Q: The starting design is an 85-residue minibinder for an Lcl C-terminal domain-containing protein from an unclassified Massilia.

Target: MLVYKFPYWICSLGLVFTCAANGSQAAGAAGWTDAGNAVLVQEGARLGWTQSDNGQELNWDEAKAHCAELGAGWRLPKVDELAAIVDKARTDGDSAACGNARCKVPPLFRLSGSWHWSGSDLKKDGAEPSPLLAWGVQLVNGSKNQTFKFMPHGARALCVRLIGSVK

Starting design: GLSVAEQIEAAKQERRELWDRLRAKAGGDDAVRFMELVNQVVGPAADVLEALMEWLKNETPETREAAEKARENLLKTAAEVEAQD

The predicted pose of the binder on its target:
């Protein structure tokens, strides 16, 4: 079975159906394109995502550094960007394995754990950054939670960049 | 009495012990439930450490009282969370 790779900048700039016209996509991959080079494109959001997380727990500073090391434009997702990839209505067959659990995200993702850092560190009242806490998302159910920046807590990192800034 | 630096280390230990109790309350390996419980105490827990660091930086009766009140609030909040069914 052959899967076409398209220049994702064309797929991301065209109509939703342009990228799907020359290939088939698995169930649960609607709105997502495998752009090759271990990058997934979220068509509606104009974001590219790493397909895999980093494979092991890390603290928040390490998570930020992990994404920065991928190259210009790569960063941790904002908490709302990360929560938005979760759809609680997904069945297990329409979800990604994540350690010993099922994460309710597109099954194209290759995840080693369910709890993921975001780049967001505003306090719950939204007025200012927290000196000690950052937000993460439990990909099993989309819950946003804060925890201590200095503790790994089993957290992993996925990384994002804007489409059109690819190098 | 403990110095402020020693109180910071004691507060970190108190936080570790609270986290262990919340993990046990969640059933041990239920990471989703554990983080839901943590989310209810993490603000007060951070307030304790922030207040202690401010007391270390500027040792006054006012900063000491703020740290003591933050700890009292954490203990009250933790007791309420641990009492949930």
């Amino acid at each position: 079975m052959l899967v076409y790779k398209f220049p994702y900048w064309i797929c991301s700039l065209g109509l939703v159906f342009t990228c799907a016209a020359n290939g088939s996509q698995a169930a649960g991959a609607a709105g997502w394109t495998d752009a090759g080079n271990a990058v997934l494109v979220q068509e509606g959001a104009r974001l590219g995502w790493t397909q895999s997380d980093n494979g092991q727990e890390l603290n928040w500073d390490e998570a930020k550094a992990h994404c920065a090391e991928l190259g210009a434009g790569w960063r941790l997702p904002k908490v709302d960007e990360l929560a938005a990839i979760v759809d609680k209505a997904r069945t297990d067959g329409d979800s990604a394995a994540c350690g010993n659990a099922r994460c309710k995200v597109p099954p194209l993702f290759r995840l080693s754990g369910s709890w993921h850092w975001s780049g967001s560190d505003l306090k719950k009242d939204g007025a200012e950054p927290s000196p000690l806490l950052a937000w993460g998302v439990q990909l099993v159910n989309g819950s946003k939670n804060q925890t201590f920046k200095f503790m790994p807590h089993g957290a992993r990192a996925l990384c994002v960049r804007l489409i059109g800034s690819v190098k | 009495g403990l110095s402020v630096a020693e109180q910071i280390e004691a507060a970190k230990q108190e936080r570790r012990e609270l986290w262990d109790r919340l993990r046990a309350k969640a059933g041990g390996d239920d990471a989703v439930r554990f983080m839901e419980l943590v989310n209810q105490v993490v603000g007060p827990a951070a307030d304790v450490l922030e207040a202690l660091m401010e007391w270390l930086k500027n040792e006054t009766p006012e900063t000491r009282e703020a740290a003591e009140k933050a700890r009292e609030n954490l203990l009250k909040t933790a007791a309420e969370v641990e009492a949930q069914d």

How does it sit?

A: Every structure and outcome here is a computed prediction, not a laboratory measurement. The binder's first helix rests R15 against the target's F148 and M151, and W19 against F148. Its second helix runs across the target's strands and loops: V32 meets Q138 and V140, M35 meets W115, and N39 meets N145. Further along, binder V42, A46, L49 and M53 cover a greasy patch around the target's L132, L133 and F148, while binder E50 forms a salt bridge with target K123.

Q: Binder A46, in the second helix, lies against target L133 and F148. What's the likely effect of A46P?

A: Likely a large loss in binding, so the starting design stays. The mutant has no reliably predicted pose. Proline lacks the backbone NH that a helix needs for hydrogen bonding, so it probably distorts this central stretch.

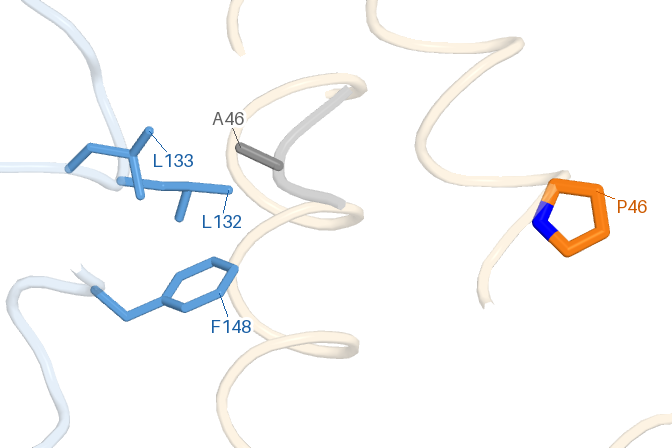
A46P laid onto the earlier design's pose near target L132, L133 and F148, with the old side chain gray, the new one orange and target residues blue. Each close-up shows one of several predicted models, with close polar atoms joined by dashes; some don't hold up in repeat predictions, and the text doesn't count them.

Q: A31, early in the binder's second helix, has no steady contact with the target. Can the A31E mutant out-bind the starting design?

A: Yes, it is predicted to, by a wide margin, and it becomes the current lead. E31 makes no steady contact in this mutant either, so the contacts don't explain the gain.

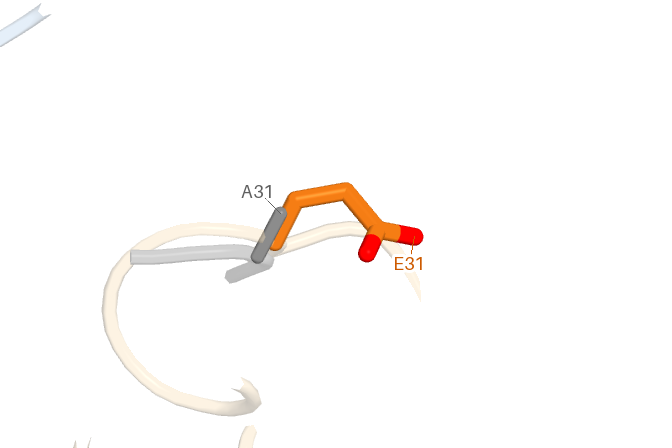
A31E, with no target residue close enough to be drawn.

Q: R15, in the binder's first helix, leans on target F148 and M151. Does R15V leave affinity intact?

A: Predicted affinity actually rises sharply, and the current lead now carries both A31E and R15V. Valine keeps both neighbours, and the pose shifts. Binder K12, R16 and W19 gain target F150, M151 and H153 respectively. Binder V32 leaves target Q138, and binder E50 loses target P131 and the K123 salt bridge. A compact hydrophobic side chain plausibly lets this helix settle onto the nonpolar surface better than a long, charged one.

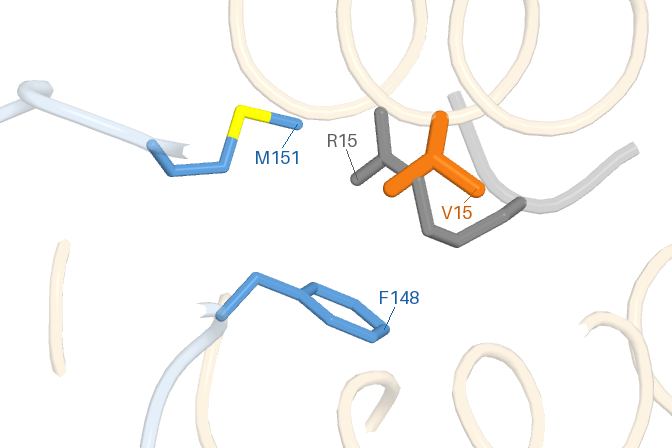
R15V beside target F148 and M151.

Q: M35, in the binder's second helix, rests on target W115. Is M35R deleterious to binding?

A: No, it is predicted to be neutral, and the current lead stands. Arginine keeps W115 and hydrogen-bonds to target T147. Among other shifts, binder E31 gains a hydrogen bond to the backbone of target S114, while binder W19 and D20 lose target H153. The gains and losses may cancel.

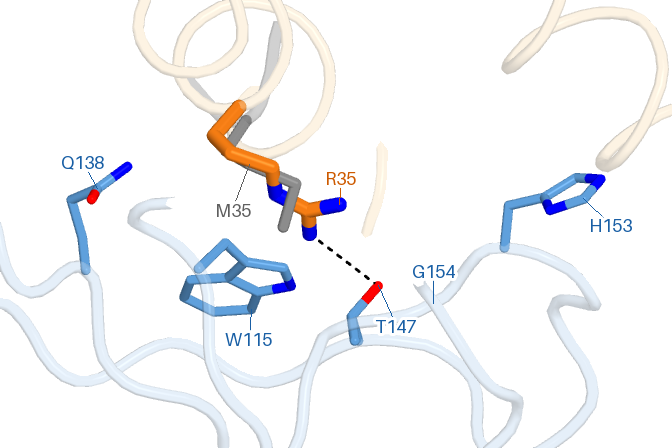
M35R among target W115, Q138, T147, H153 and G154.

Q: Binder A45, also in the second helix, touches target F148. Is A45V favourable or unfavourable for binding?

A: Unfavourable in the prediction, so it is dropped. Valine still touches F148, but binder V15 loses both F148 and M151, and new hydrogen bonds to target N100 and S114 don't compensate. The extra bulk may nudge the first helix away, and a β-branched residue also suits a helix less well than alanine.

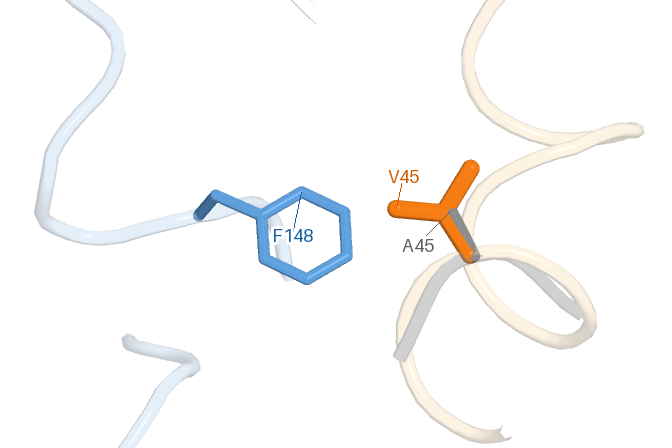
A45V beside target F148.

Q: In the current lead, V42 of the second helix also sits against target F148. Tell me what V42F does to affinity.

A: It lowers predicted affinity steeply and is not kept. The ring reaches target L133, Q146, T147 and F148, yet binder N39 stops resting against target N145, and binder V15 trades target M151 for F150. The ring is probably too large to fit without disturbing its surroundings, so touching more residues need not mean a better fit.

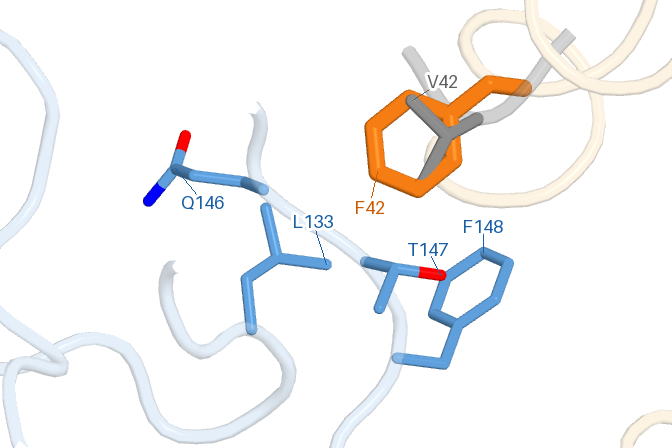
V42F among target L133, Q146, T147 and F148.

Q: Back at binder A46, against target L133 and F148, what's the likely effect of A46G?

A: Likely no real change, so alanine stays. Glycine only grazes target L132 and F148, and binder E50 slips off L132. The alanine's methyl group seems dispensable, which suggests that proline's problem is backbone distortion rather than a lost contact.

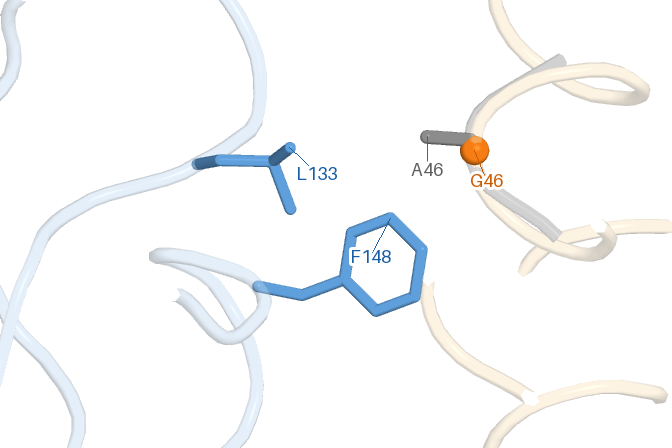
A46G near target L133 and F148.

Q: G43, in the binder's second helix, makes no consistent target contact. Can the G43A mutant out-bind the current lead?

A: No, the prediction is a tie, and the current lead stands. Alanine has no steady partner either, though binder V42 moves from target F148 to T147. Alanine generally stabilizes helices relative to glycine, but no benefit shows here.

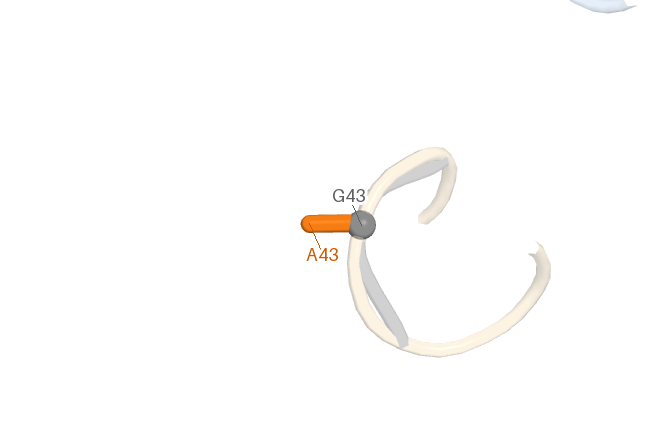
G43A, with no target residue near enough to be shown.

Q: The current lead's V15 sits against target F148 and M151. Does V15I leave affinity intact?

A: Yes, predicted affinity is intact, and valine stays. Isoleucine meets the same residues. Either branched hydrophobic side chain appears to suit this spot.

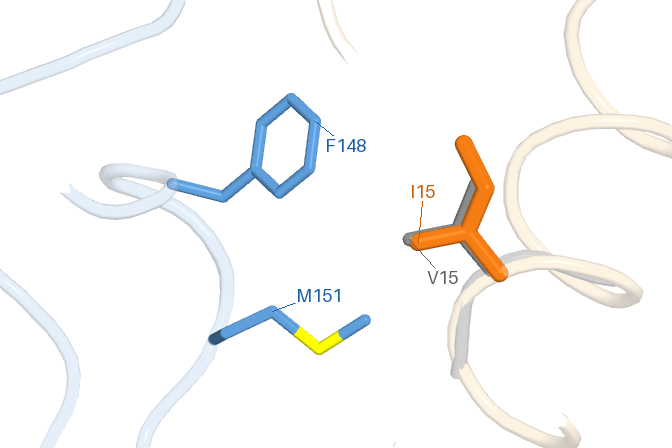
V15I beside target F148 and M151.

Q: Binder L49, in the second helix, nestles among target L132, F148 and F150. Is L49Y deleterious to binding?

A: Yes, it is predicted to be deleterious, and leucine stays. Tyrosine keeps those neighbours, but binder E50 loses target L132 and binder M53 loses target P131. The bigger, hydroxyl-tipped ring may lift this end of the helix off the target's loop.

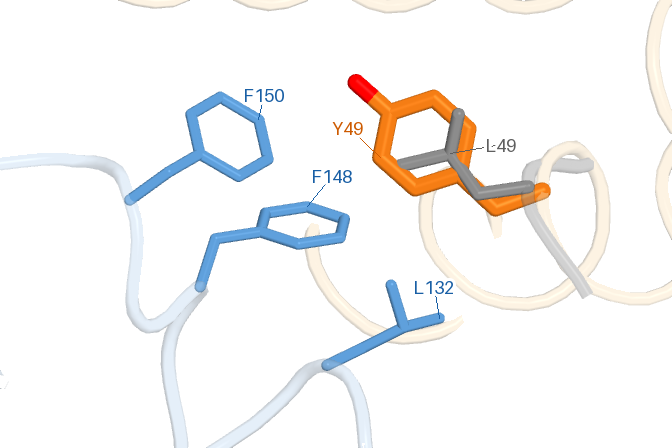
L49Y among target L132, F148 and F150.

Q: R16, in the binder's first helix, lies along target F150 and M151. Is R16K favourable or unfavourable?

A: Neither; it looks neutral in the prediction and is not adopted. Lysine keeps both contacts, presumably because it offers a similar hydrocarbon stem and the same charge.

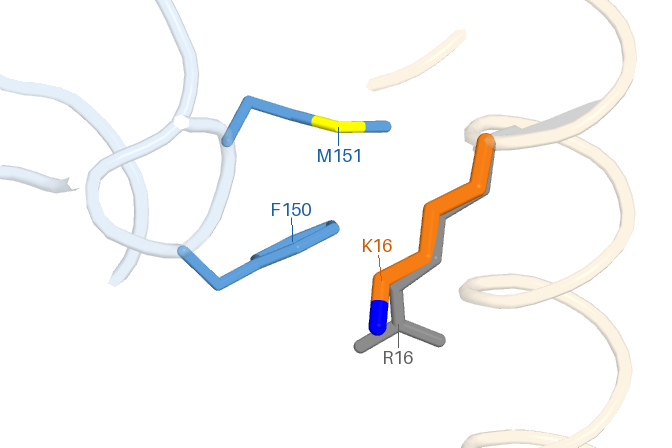
R16K beside target F150 and M151.

Q: Returning to binder L49, among target L132, F148 and F150, what does L49I do to affinity?

A: It leaves predicted affinity essentially unchanged, so the current lead stands. Isoleucine holds the same contacts. Set beside tyrosine, this suggests the site prefers a leucine-sized aliphatic group, with some freedom in its branching.

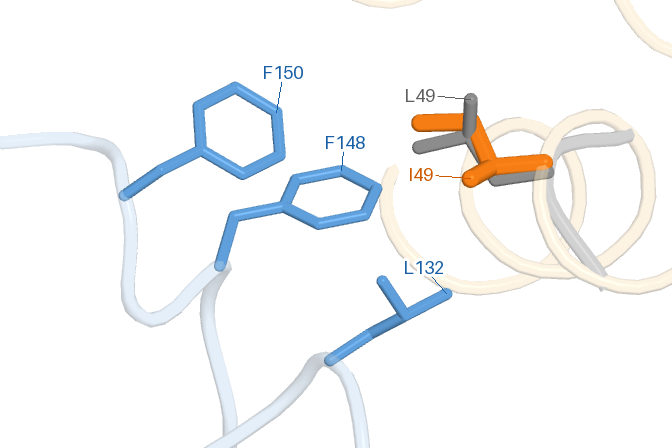
L49I among target L132, F148 and F150.

Q: D29, in a binder loop, hydrogen-bonds through its backbone to target N100. What's the likely effect of D29N?

A: Likely no real change in binding, and aspartate stays. The bond persists, and binder E31 adds one to the backbone of target S114. A backbone contact needs no particular side chain, which may be why removing the charge matters little.

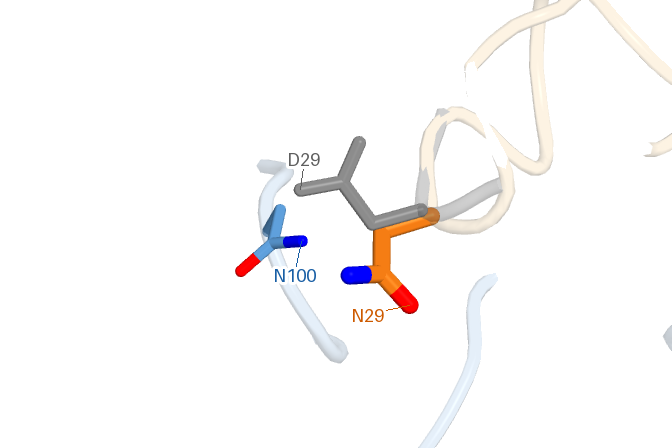
D29N near target N100.

Q: In the current lead, E50 of the second helix touches target L132. Can the E50M mutant bind better?

A: No, it is predicted to tie and is not kept. Methionine touches target P131 as well as L132, but binder M53 loses P131. The hydrophobic contact seems merely to pass from one residue to another.

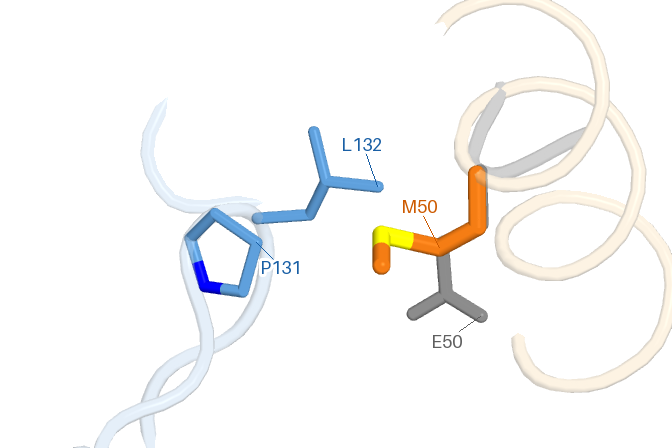
E50M beside target P131 and L132.

Q: Binder R16 lies along target F150 and M151. Does R16Y leave affinity intact?

A: Yes, modelled affinity holds, and arginine stays. Tyrosine keeps M151 and exchanges F150 for target P152 and H153, while binder E31 and V32 pick up target S114 and Q138. With lysine also tolerated, position 16 seems able to use either a long stem or a ring, without needing a charge.

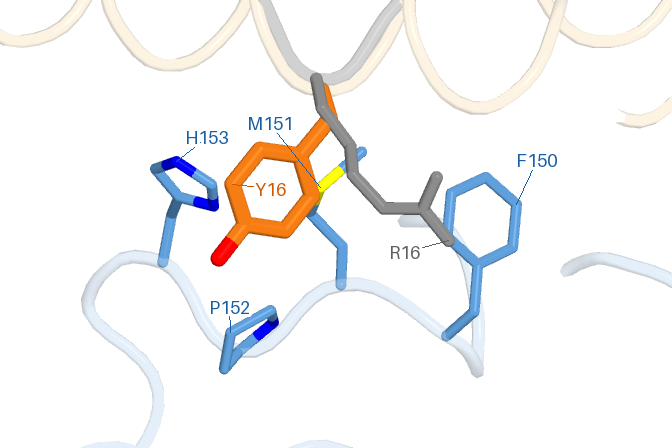
R16Y among target F150, M151, P152 and H153.

Q: Binder D29 has that backbone bond to target N100. Is D29Q deleterious to binding?

A: No, it is computed to be neutral, and the current lead stands. Glutamine preserves the bond just as asparagine does, again suggesting that the side chain matters little.

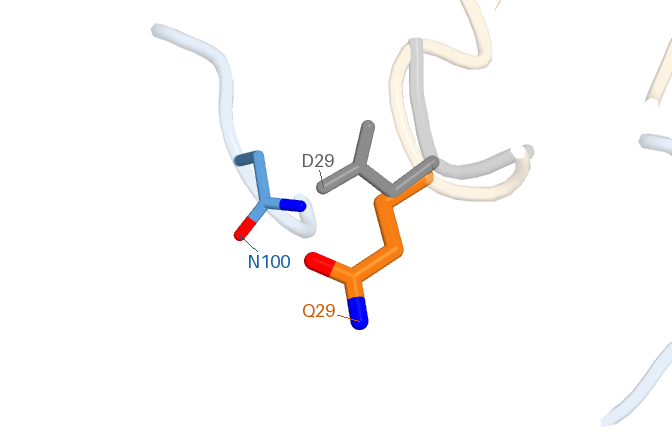
D29Q near target N100.

Q: Take binder A46 again, against target L133 and F148. Is A46S favourable or unfavourable?

A: Neither, by the prediction, so alanine remains. Serine touches both residues, and is probably small enough to fit despite its polar hydroxyl.

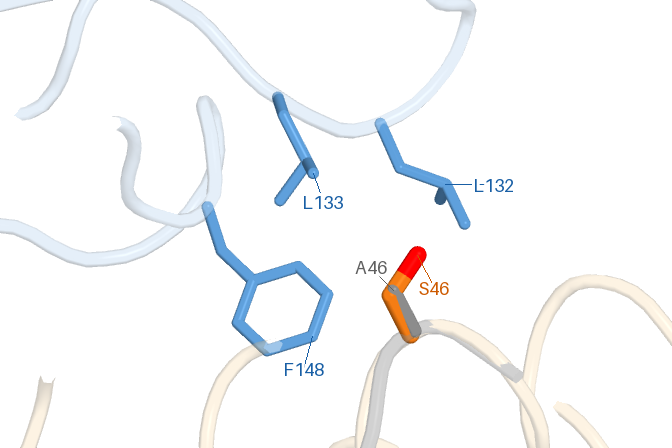
A46S near target L132, L133 and F148.

Q: N39, in the binder's second helix, rests against target N145 and hydrogen-bonds to it. What does N39K do to affinity?

A: Predicted affinity is about the same, and the swap is not kept. Lysine loses the bond and only brushes N145, while binder D29 gains a hydrogen bond to target N100. Either the N145 bond contributes little or the new one offsets it.

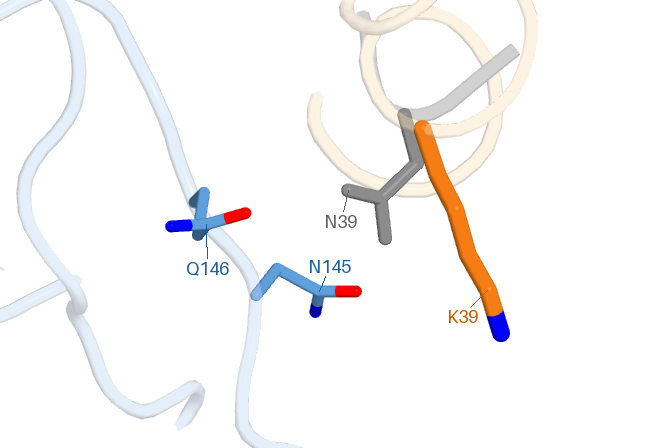
N39K near target N145 and Q146.

Q: Which design comes out best overall?

A: The one carrying A31E and R15V, which is predicted to bind far better than the start, with a confidently modelled interface.

Final design: GLSVAEQIEAAKQEVRELWDRLRAKAGGDDEVRFMELVNQVVGPAADVLEALMEWLKNETPETREAAEKARENLLKTAAEVEAQD

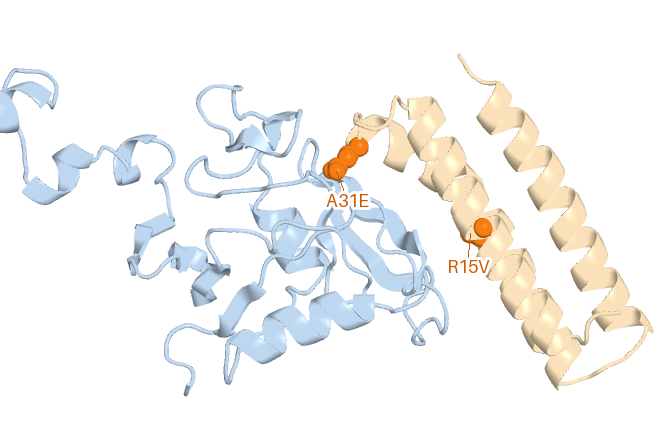
The whole final complex, with the target pale blue, the binder pale orange and the side chains that differ from the start as orange spheres.

Q: What does this target want from a binder?

A: The predictions favor a close hydrophobic fit around the target's F148 and nearby L132, L133, F150 and M151, supplied by binder positions 15, 19, 42, 45, 46 and 49. They favor valine or isoleucine at 15, valine at 42, alanine at 45, a small residue such as alanine, serine or glycine at 46, and leucine or isoleucine at 49. W19 spans target F148, M151 and H153, though no swap tests it.

Glutamate is favored over alanine at binder position 31. In the final design it forms a salt bridge with target R156 while lying near the like-charged target E57, but its gain appears before that bridge is steady, so the cause is uncertain. Binder positions 16, 29, 35, 39, 43 and 50 tolerate the swaps tried without a predicted benefit.

The things to avoid are arginine at 15, proline at 46 and extra bulk against target F148, as with phenylalanine at 42, valine at 45 or tyrosine at 49.